# Reading a minibinder's interface with an acyl carrier protein

Target, an acyl carrier protein from Streptomycetaceae: MNSLYEPIKKCVVEHFNIPADVIHPDITLEDLGLDSLAVVELVCVLKDELGLRAPAGEELASLRNTFGQAVAVVERAQEATGTPVQPATGEPVPSA

Starting binder, 83 residues: SNNSAEIAKSIKRYMESRIERIAKVKDREEFKELMKDFIEDLKMNIEILEQAEEIDEDIKEVIEWLKNMLERAEKILERLEAQ

Computed backbone of the complex, before any changes:
Amino acid sequence: MNSLYEPIKKCVVEHFNIPADVIHPDITLEDLGLDSLAVVELVCVLKDELGLRAPAGEELASLRNTFGQAVAVVERAQEATGTPVQPATGEPVPSA
Amino acid sequence: SNNSAEIAKSIKRYMESRIERIAKVKDREEFKELMKDFIEDLKMNIEILEQAEEIDEDIKEVIEWLKNMLERAEKILERLEAQ
């Protein structure tokens, strides 16, 4: 796991003042000390500072997600637009 | 006092539910509008609770939680408006 993991981790460290060495893929957002508003803050920071698309909110909104899961949700939101005329597996391209 | 605890618990739970729903919104302008509404509701609930005739420890804790949320939410809105 390395696509957006390190950039997002850096944002979390810098924005929320969380020590880098406690951040790992299996720690929950709750155990990092983040609450529901902090998840919203993180989405705004990722859009603002990294230029990332926001993930679907229901996928990121749970504090029981691990950091690895949160990163994966963000990564999925970016890759959905990588081939706009050729959607992901199992779906033929819509004509438009 | 126990009535105050139930009121405080309900307000906190309501506001937590609100922000979870806001986090699901994909449209940038809708998200921004919902954040503005959230901020106004935070201010209103703080004002309501601070006007209680007796402010016990449960109400105090919720007021402090709401004030913390307000400060953070205002920073979020500031970032949204700068975009």

The site is a mostly helical patch of the target, where nonpolar L37, V39, V40 and C44 lie among acidic D35, E41 and D48, with G57 to A61 nearby. Every structure and binding effect described here is computed, not measured. Each mutant changes binder residues in the best design so far and is compared with that design.

## 1. M69F/I76A

Q: In the binder's third helix, M69 rests on target L37, and I76 on target L37, V40 and E41. What does M69F/I76A do?

A: It is predicted to diminish binding. F69 still meets L37, but A76 only grazes E41 and C44. Alanine probably leaves too much nonpolar surface uncovered.

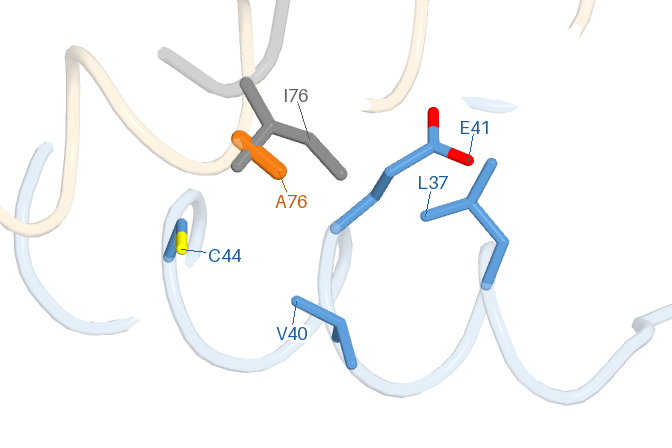
I76A beside target L37, V40, E41 and C44, with the old side chain gray, the new one orange and target residues blue. Only one of the repeated predictions is pictured each time, with dashes for its possible hydrogen bonds; the discussion ignores those that don't recur across predictions.

## 2. A23L/E50K/A73S

Q: A23, in the first helix, skims target V40, G57 and A61. E50 has no steady target partner, and A73 brushes L37. How does A23L/E50K/A73S fare?

A: These changes are predicted to boost binding and are kept. L23 nestles against target V39, V40, G57 and A61, with backbone hydrogen bonds to G57 and E58, and binder I22 reaches V40. K50 and S73 add no contacts, so leucine filling spare room is the likeliest explanation.

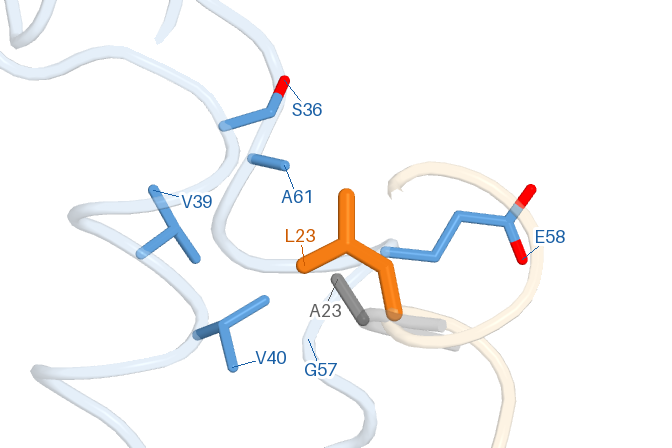
A23L with target V39, V40, G57, E58 and A61.

## 3. M69R/R72Q/R79Q

Q: M69 and R72 lie against target L37. R72 also forms a salt bridge with target D35, as R79 does with D48 and E49. What follows from M69R/R72Q/R79Q?

A: Binding is predicted to diminish. The binder docks differently, and none of the new residues holds a contact. Glutamine cannot replace the positive charges, and arginine is probably a poor partner for L37.

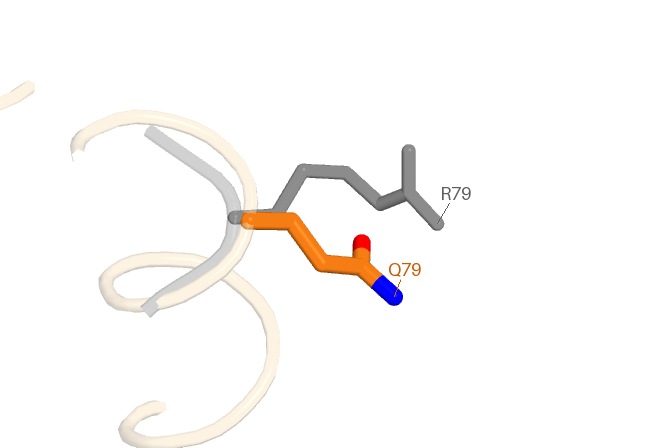
R79Q, with the old binder laid onto the new pose and no target residue near enough to draw.

## 4. E20V/M69L/S73A

Q: E20 hydrogen-bonds to target S36, while M69 leans on target L37 and S73 just reaches it. What about E20V/M69L/S73A?

A: The mutant is predicted to boost binding and becomes the best design so far. V20 has no lasting contact, but binder E16 takes over the bond to S36. L69 and A73 meet L37 as their predecessors did. Both favor helices, which may help, though the contacts single out no cause.

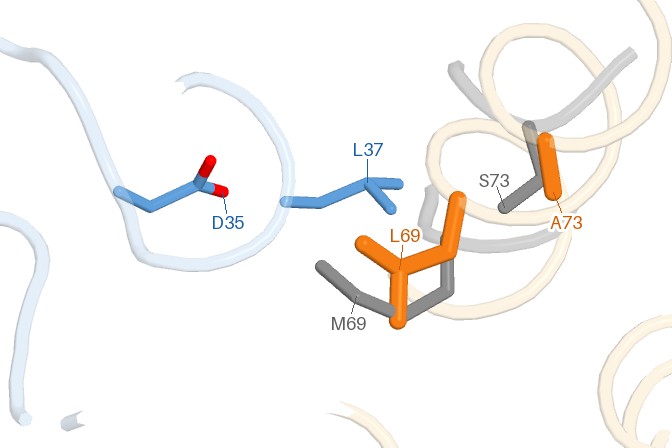
M69L/S73A near target D35 and L37.

## 5. E16Q/R28K/Q83E

Q: E16 hydrogen-bonds to target S36, and terminal Q83 to target D48. R28 has no regular partner. What is the effect of E16Q/R28K/Q83E?

A: The changes are predicted to diminish binding. Both hydrogen bonds vanish and K28 finds no partner, although binder R72 gains a salt bridge with target E41. Neutral Q16 may accept the serine's bond less well, and E83 may be repelled by D48.

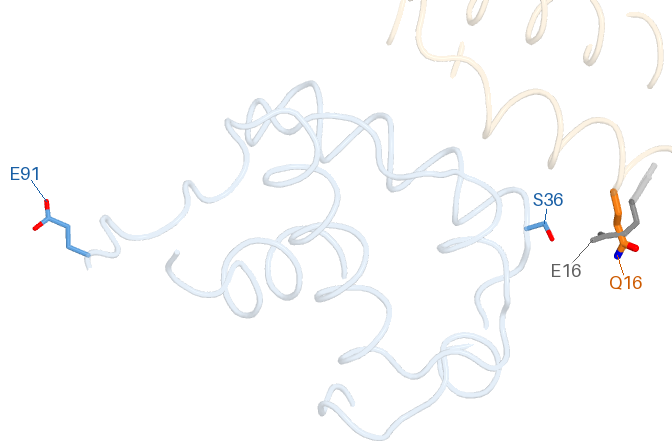
E16Q with target S36 and E91.

## 6. L69M/I76K

Q: L69 sits against target L37, and I76 against L37 and E41. How does L69M/I76K compare?

A: It is predicted to diminish binding sharply, and no reliable docking emerges. Methionine was compatible with docking earlier, so suspicion falls on lysine, whose charge would be costly to bury beside L37.

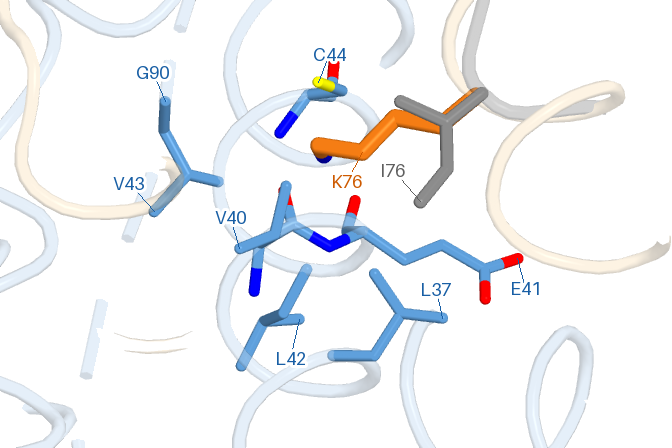
I76K laid onto the earlier design's pose, near target L37, V40, E41 and C44.

## 7. E16D/R79K

Q: E16 bonds to target S36. R79 lies along target C44, V45 and D48, with salt bridges to D48 and E49. What happens with E16D/R79K?

A: Binding is predicted to get a boost, and both changes carry forward. D16 keeps the S36 bond, K79 only brushes D48, and binder R72 settles against E41 in a salt bridge. Binder I22 and F31 lose touch with V40 and C44, respectively. Such mixed contacts do not clearly explain the gain.

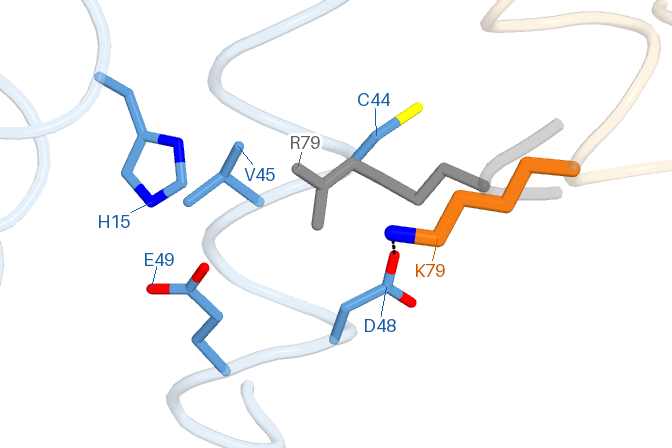
R79K near target C44, V45, D48 and E49.

## 8. I19L/A73T

Q: I19, in the first helix, presses on target S36 and L37, while A73 skims L37. What does I19L/A73T bring?

A: Predicted binding diminishes greatly, and the binder shifts. T73 now presses on L37, but L19 loses its hold, binder D16 leaves S36, and binder L23 slips off V39 and A61. Either leucine's different branching or threonine's added bulk could upset a close fit.

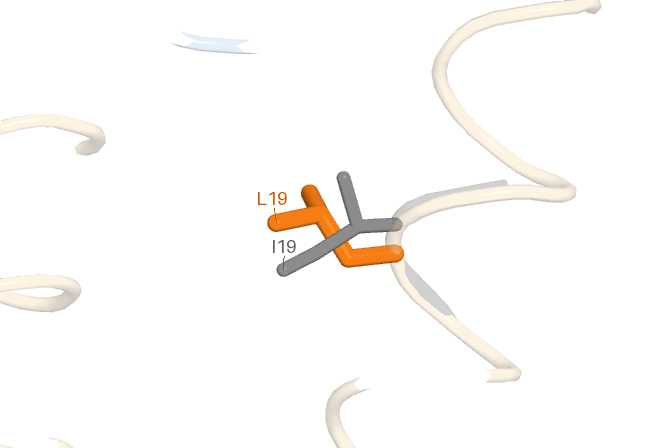
I19L, with the old binder laid onto the new pose and no target residue within drawing range.

## 9. L69M/Q83E

Q: L69 contacts target L37, and Q83 lightly touches target D48 in this model. Where does L69M/Q83E lead?

A: This pair is predicted to diminish binding. M69 keeps the L37 contact. E83 forms a salt bridge with target K47 but sits near the like charge of D48. Repulsion may outweigh the bridge, or methionine may fit less well.

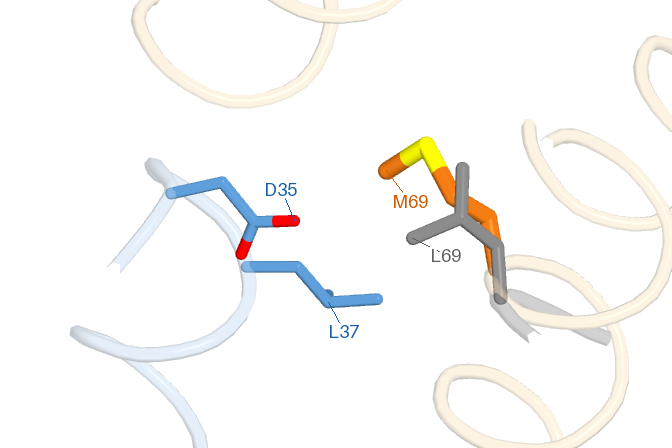
L69M beside target D35 and L37.

## 10. F38L/I76L

Q: F38, in the second helix, has no steady target contact, while I76 meets target L37 and E41. What comes of F38L/I76L?

A: Together they are predicted to boost binding, and both stay. L76 rests on target C44, and binder F31 regains its contact there. Better nonpolar cover of C44 is a plausible reason, though L38, still without a target partner, could act through the binder's fold.

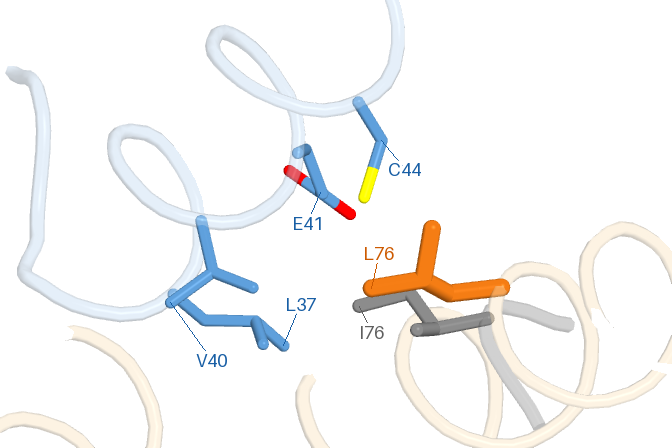
I76L among target L37, V40, E41 and C44.

## 11. E64A/A73S/Q83N

Q: E64 has no target partner, A73 grazes target L37, and Q83 hydrogen-bonds to target D48. Does E64A/A73S/Q83N matter?

A: Predicted binding is essentially unchanged, and the changes are not adopted. A64 and S73 behave like the old residues, while the shorter N83 only brushes D48. That terminal hydrogen bond seems dispensable.

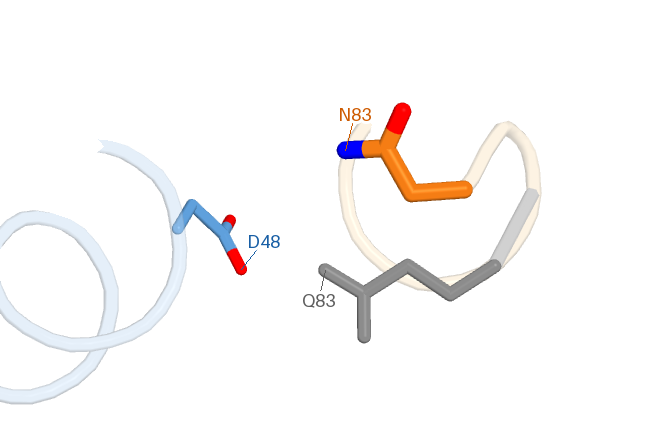
Q83N next to target D48.

## 12. K24S/K26R/D58Y

Q: K24 lies against target E58, while binder K26 and D58 make no lasting contacts. What does K24S/K26R/D58Y do?

A: The result is a predicted diminishing of binding. S24 merely skims target G57, R26 grazes P55 and A56, and Y58 finds no partner. Losing a long, positive side chain beside E58 may be the cost.

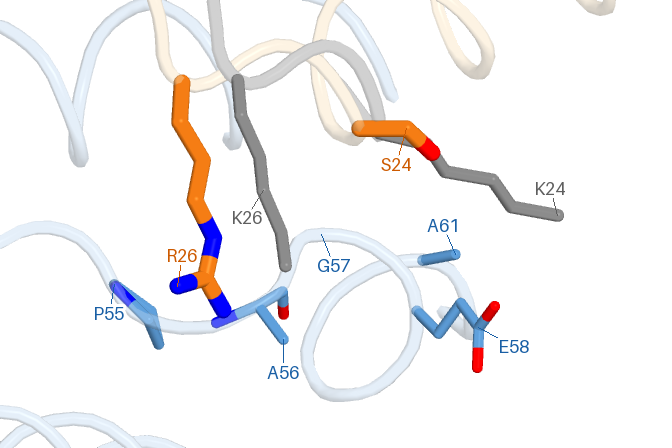
K24S/K26R near target P55, A56, G57 and E58.

## 13. V25I/A73S

Q: V25, in a loop, has no steady target contact, and A73 brushes target L37. How does V25I/A73S turn out?

A: It is predicted to diminish binding. I25 gains no partner and S73 still brushes L37, so the contacts leave the loss unexplained.

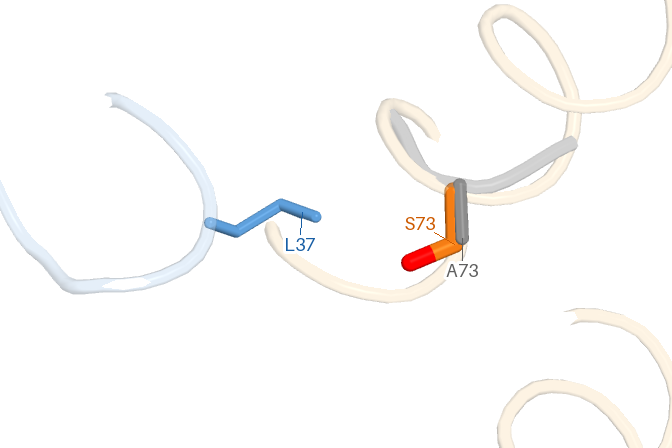
A73S beside target L37.

## 14. F31Y/L69Y/L76R

Q: F31, in the second helix, covers target V40 and C44. L69 meets L37, and L76 meets C44. What follows from F31Y/L69Y/L76R?

A: These changes are predicted to diminish binding severely. Y31 loses its contacts, Y69 lies against D35 and L37, and R76 moves to V40. Binder D16 ends up near the like-charged target D35, and binder L23 leaves V39. Polar groups probably fit poorly on this nonpolar surface.

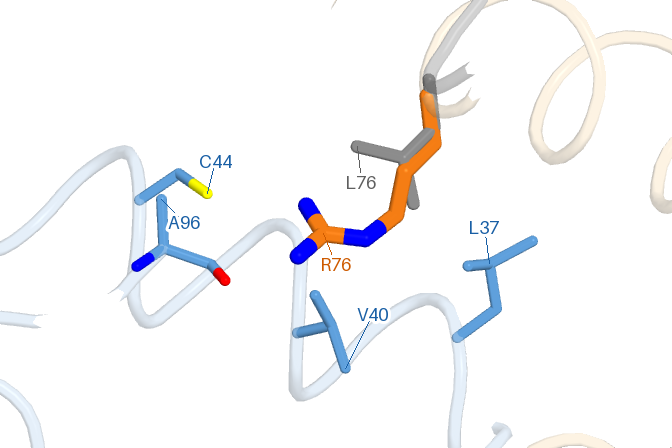
L76R, with the old binder laid onto the new pose, near target L37, V40 and C44.

## 15. R72L/L76F/Q83M

Q: R72 forms salt bridges with target D35 and E41 and lies along L37. L76 touches target C44, and Q83 bonds to D48. What about R72L/L76F/Q83M?

A: Binding is predicted to diminish steeply, with no trustworthy complex to inspect. Leucine cannot pair with the acids, and phenylalanine may crowd C44, but their effects cannot be separated.

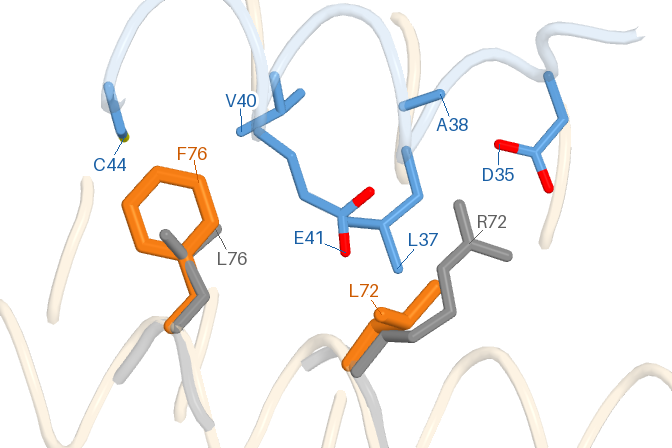
R72L/L76F laid onto the earlier design's pose, near target D35, L37, E41 and C44.

## 16. F31I/R72N

Q: F31 rests on target V40 and C44, and R72 spans target D35, L37 and E41. How does F31I/R72N compare?

A: The pair is predicted to diminish binding markedly. The binder shifts, I31 and N72 make only glancing contacts, and binder D16, I19 and L76 let go of S36, L37 and C44, respectively. A new salt bridge from binder R28 to D48 does not compensate. Both replacements probably lack reach, and asparagine also lacks charge.

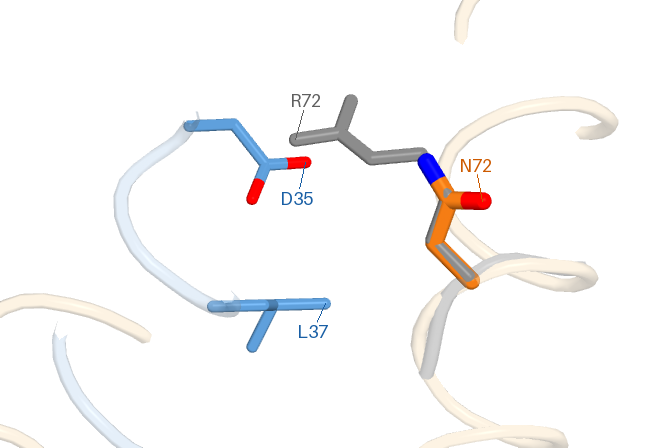
R72N, with the old binder laid onto the new pose, near target D35 and L37.

## 17. L23M/R72E/L80V

Q: L23 fits against target V39, V40, G57 and L60. R72 pairs with target D35 and E41, and L80 skims C44. What does L23M/R72E/L80V yield?

A: Predicted binding diminishes by a wide margin, and the binder docks differently. M23 retains only V40, V80 has no steady contact, and E72 lies against L37 and the like-charged E41. Turning attraction into repulsion probably contributes.

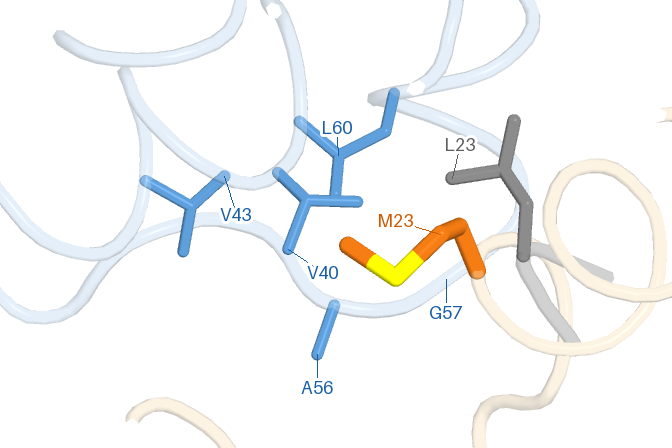
L23M, with the old binder laid onto the new pose, near target V40, V43, G57 and L60.

## 18. D16S/A73M/K79A

Q: D16 hydrogen-bonds to target S36, A73 grazes L37, and K79 now shows a salt bridge with target D48. What happens with D16S/A73M/K79A?

A: The mutant is predicted to diminish binding drastically, and its placement is uncertain. It removes charged anchors at both ends of the site and adds bulk near L37, any of which might be responsible.

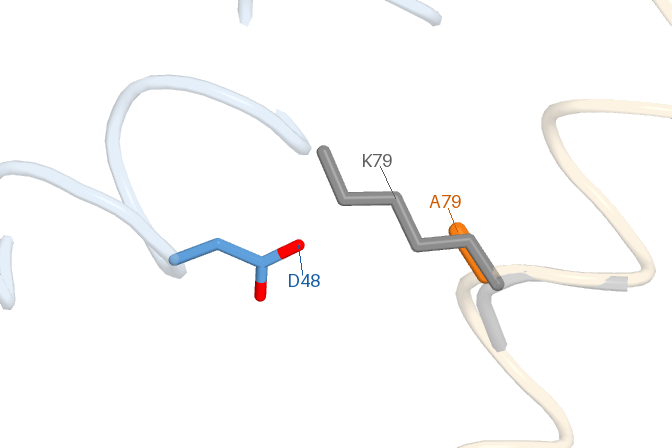
K79A laid onto the earlier design's pose, beside target D48.

## What this target wants

The best design overall is mutant 10, which carries E16D/E20V/A23L/F38L/E50K/M69L/I76L/R79K. Its modelled interface is confident, and the changes together are predicted to boost binding greatly over the start.

Final binder: SNNSAEIAKSIKRYMDSRIVRILKVKDREEFKELMKDLIEDLKMNIEILKQAEEIDEDIKEVIEWLKNLLERAEKLLEKLEAQ

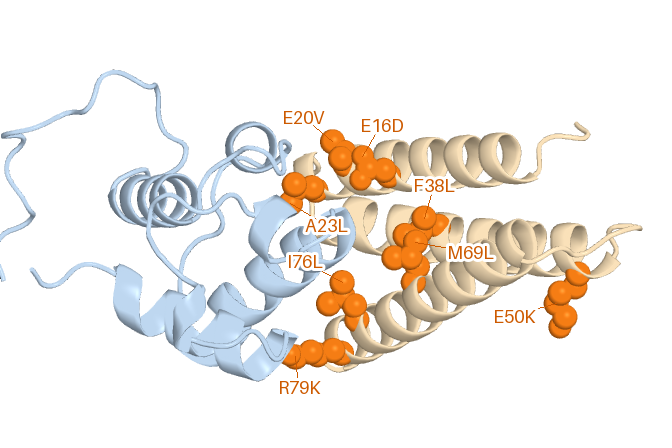
The final complex, with the target pale blue, the binder pale orange and side chains that differ from the start as orange spheres.

The predictions favor a closely fitted nonpolar center. Binder I19 and L69 cover target L37, L23 fills the space by V39, V40, G57 and L60, F31 covers V40 and C44, and L76 joins it on C44. Position 73 does best when small.

Around that center, they favor positive side chains facing the target's acids: R72 for D35 and E41, lysine or arginine at 79 for D48, and K24 beside E58. Every mutant replacing R72 fares worse. An acid at 16 suits target S36, and a neutral amide suffices at 83.

The models argue against charge at 69 or 76, a tiny or aromatic residue at 76, an acid at 72 or 83, and replacing I19 or F31. Because the changes came in groups, each single-position preference remains an inference.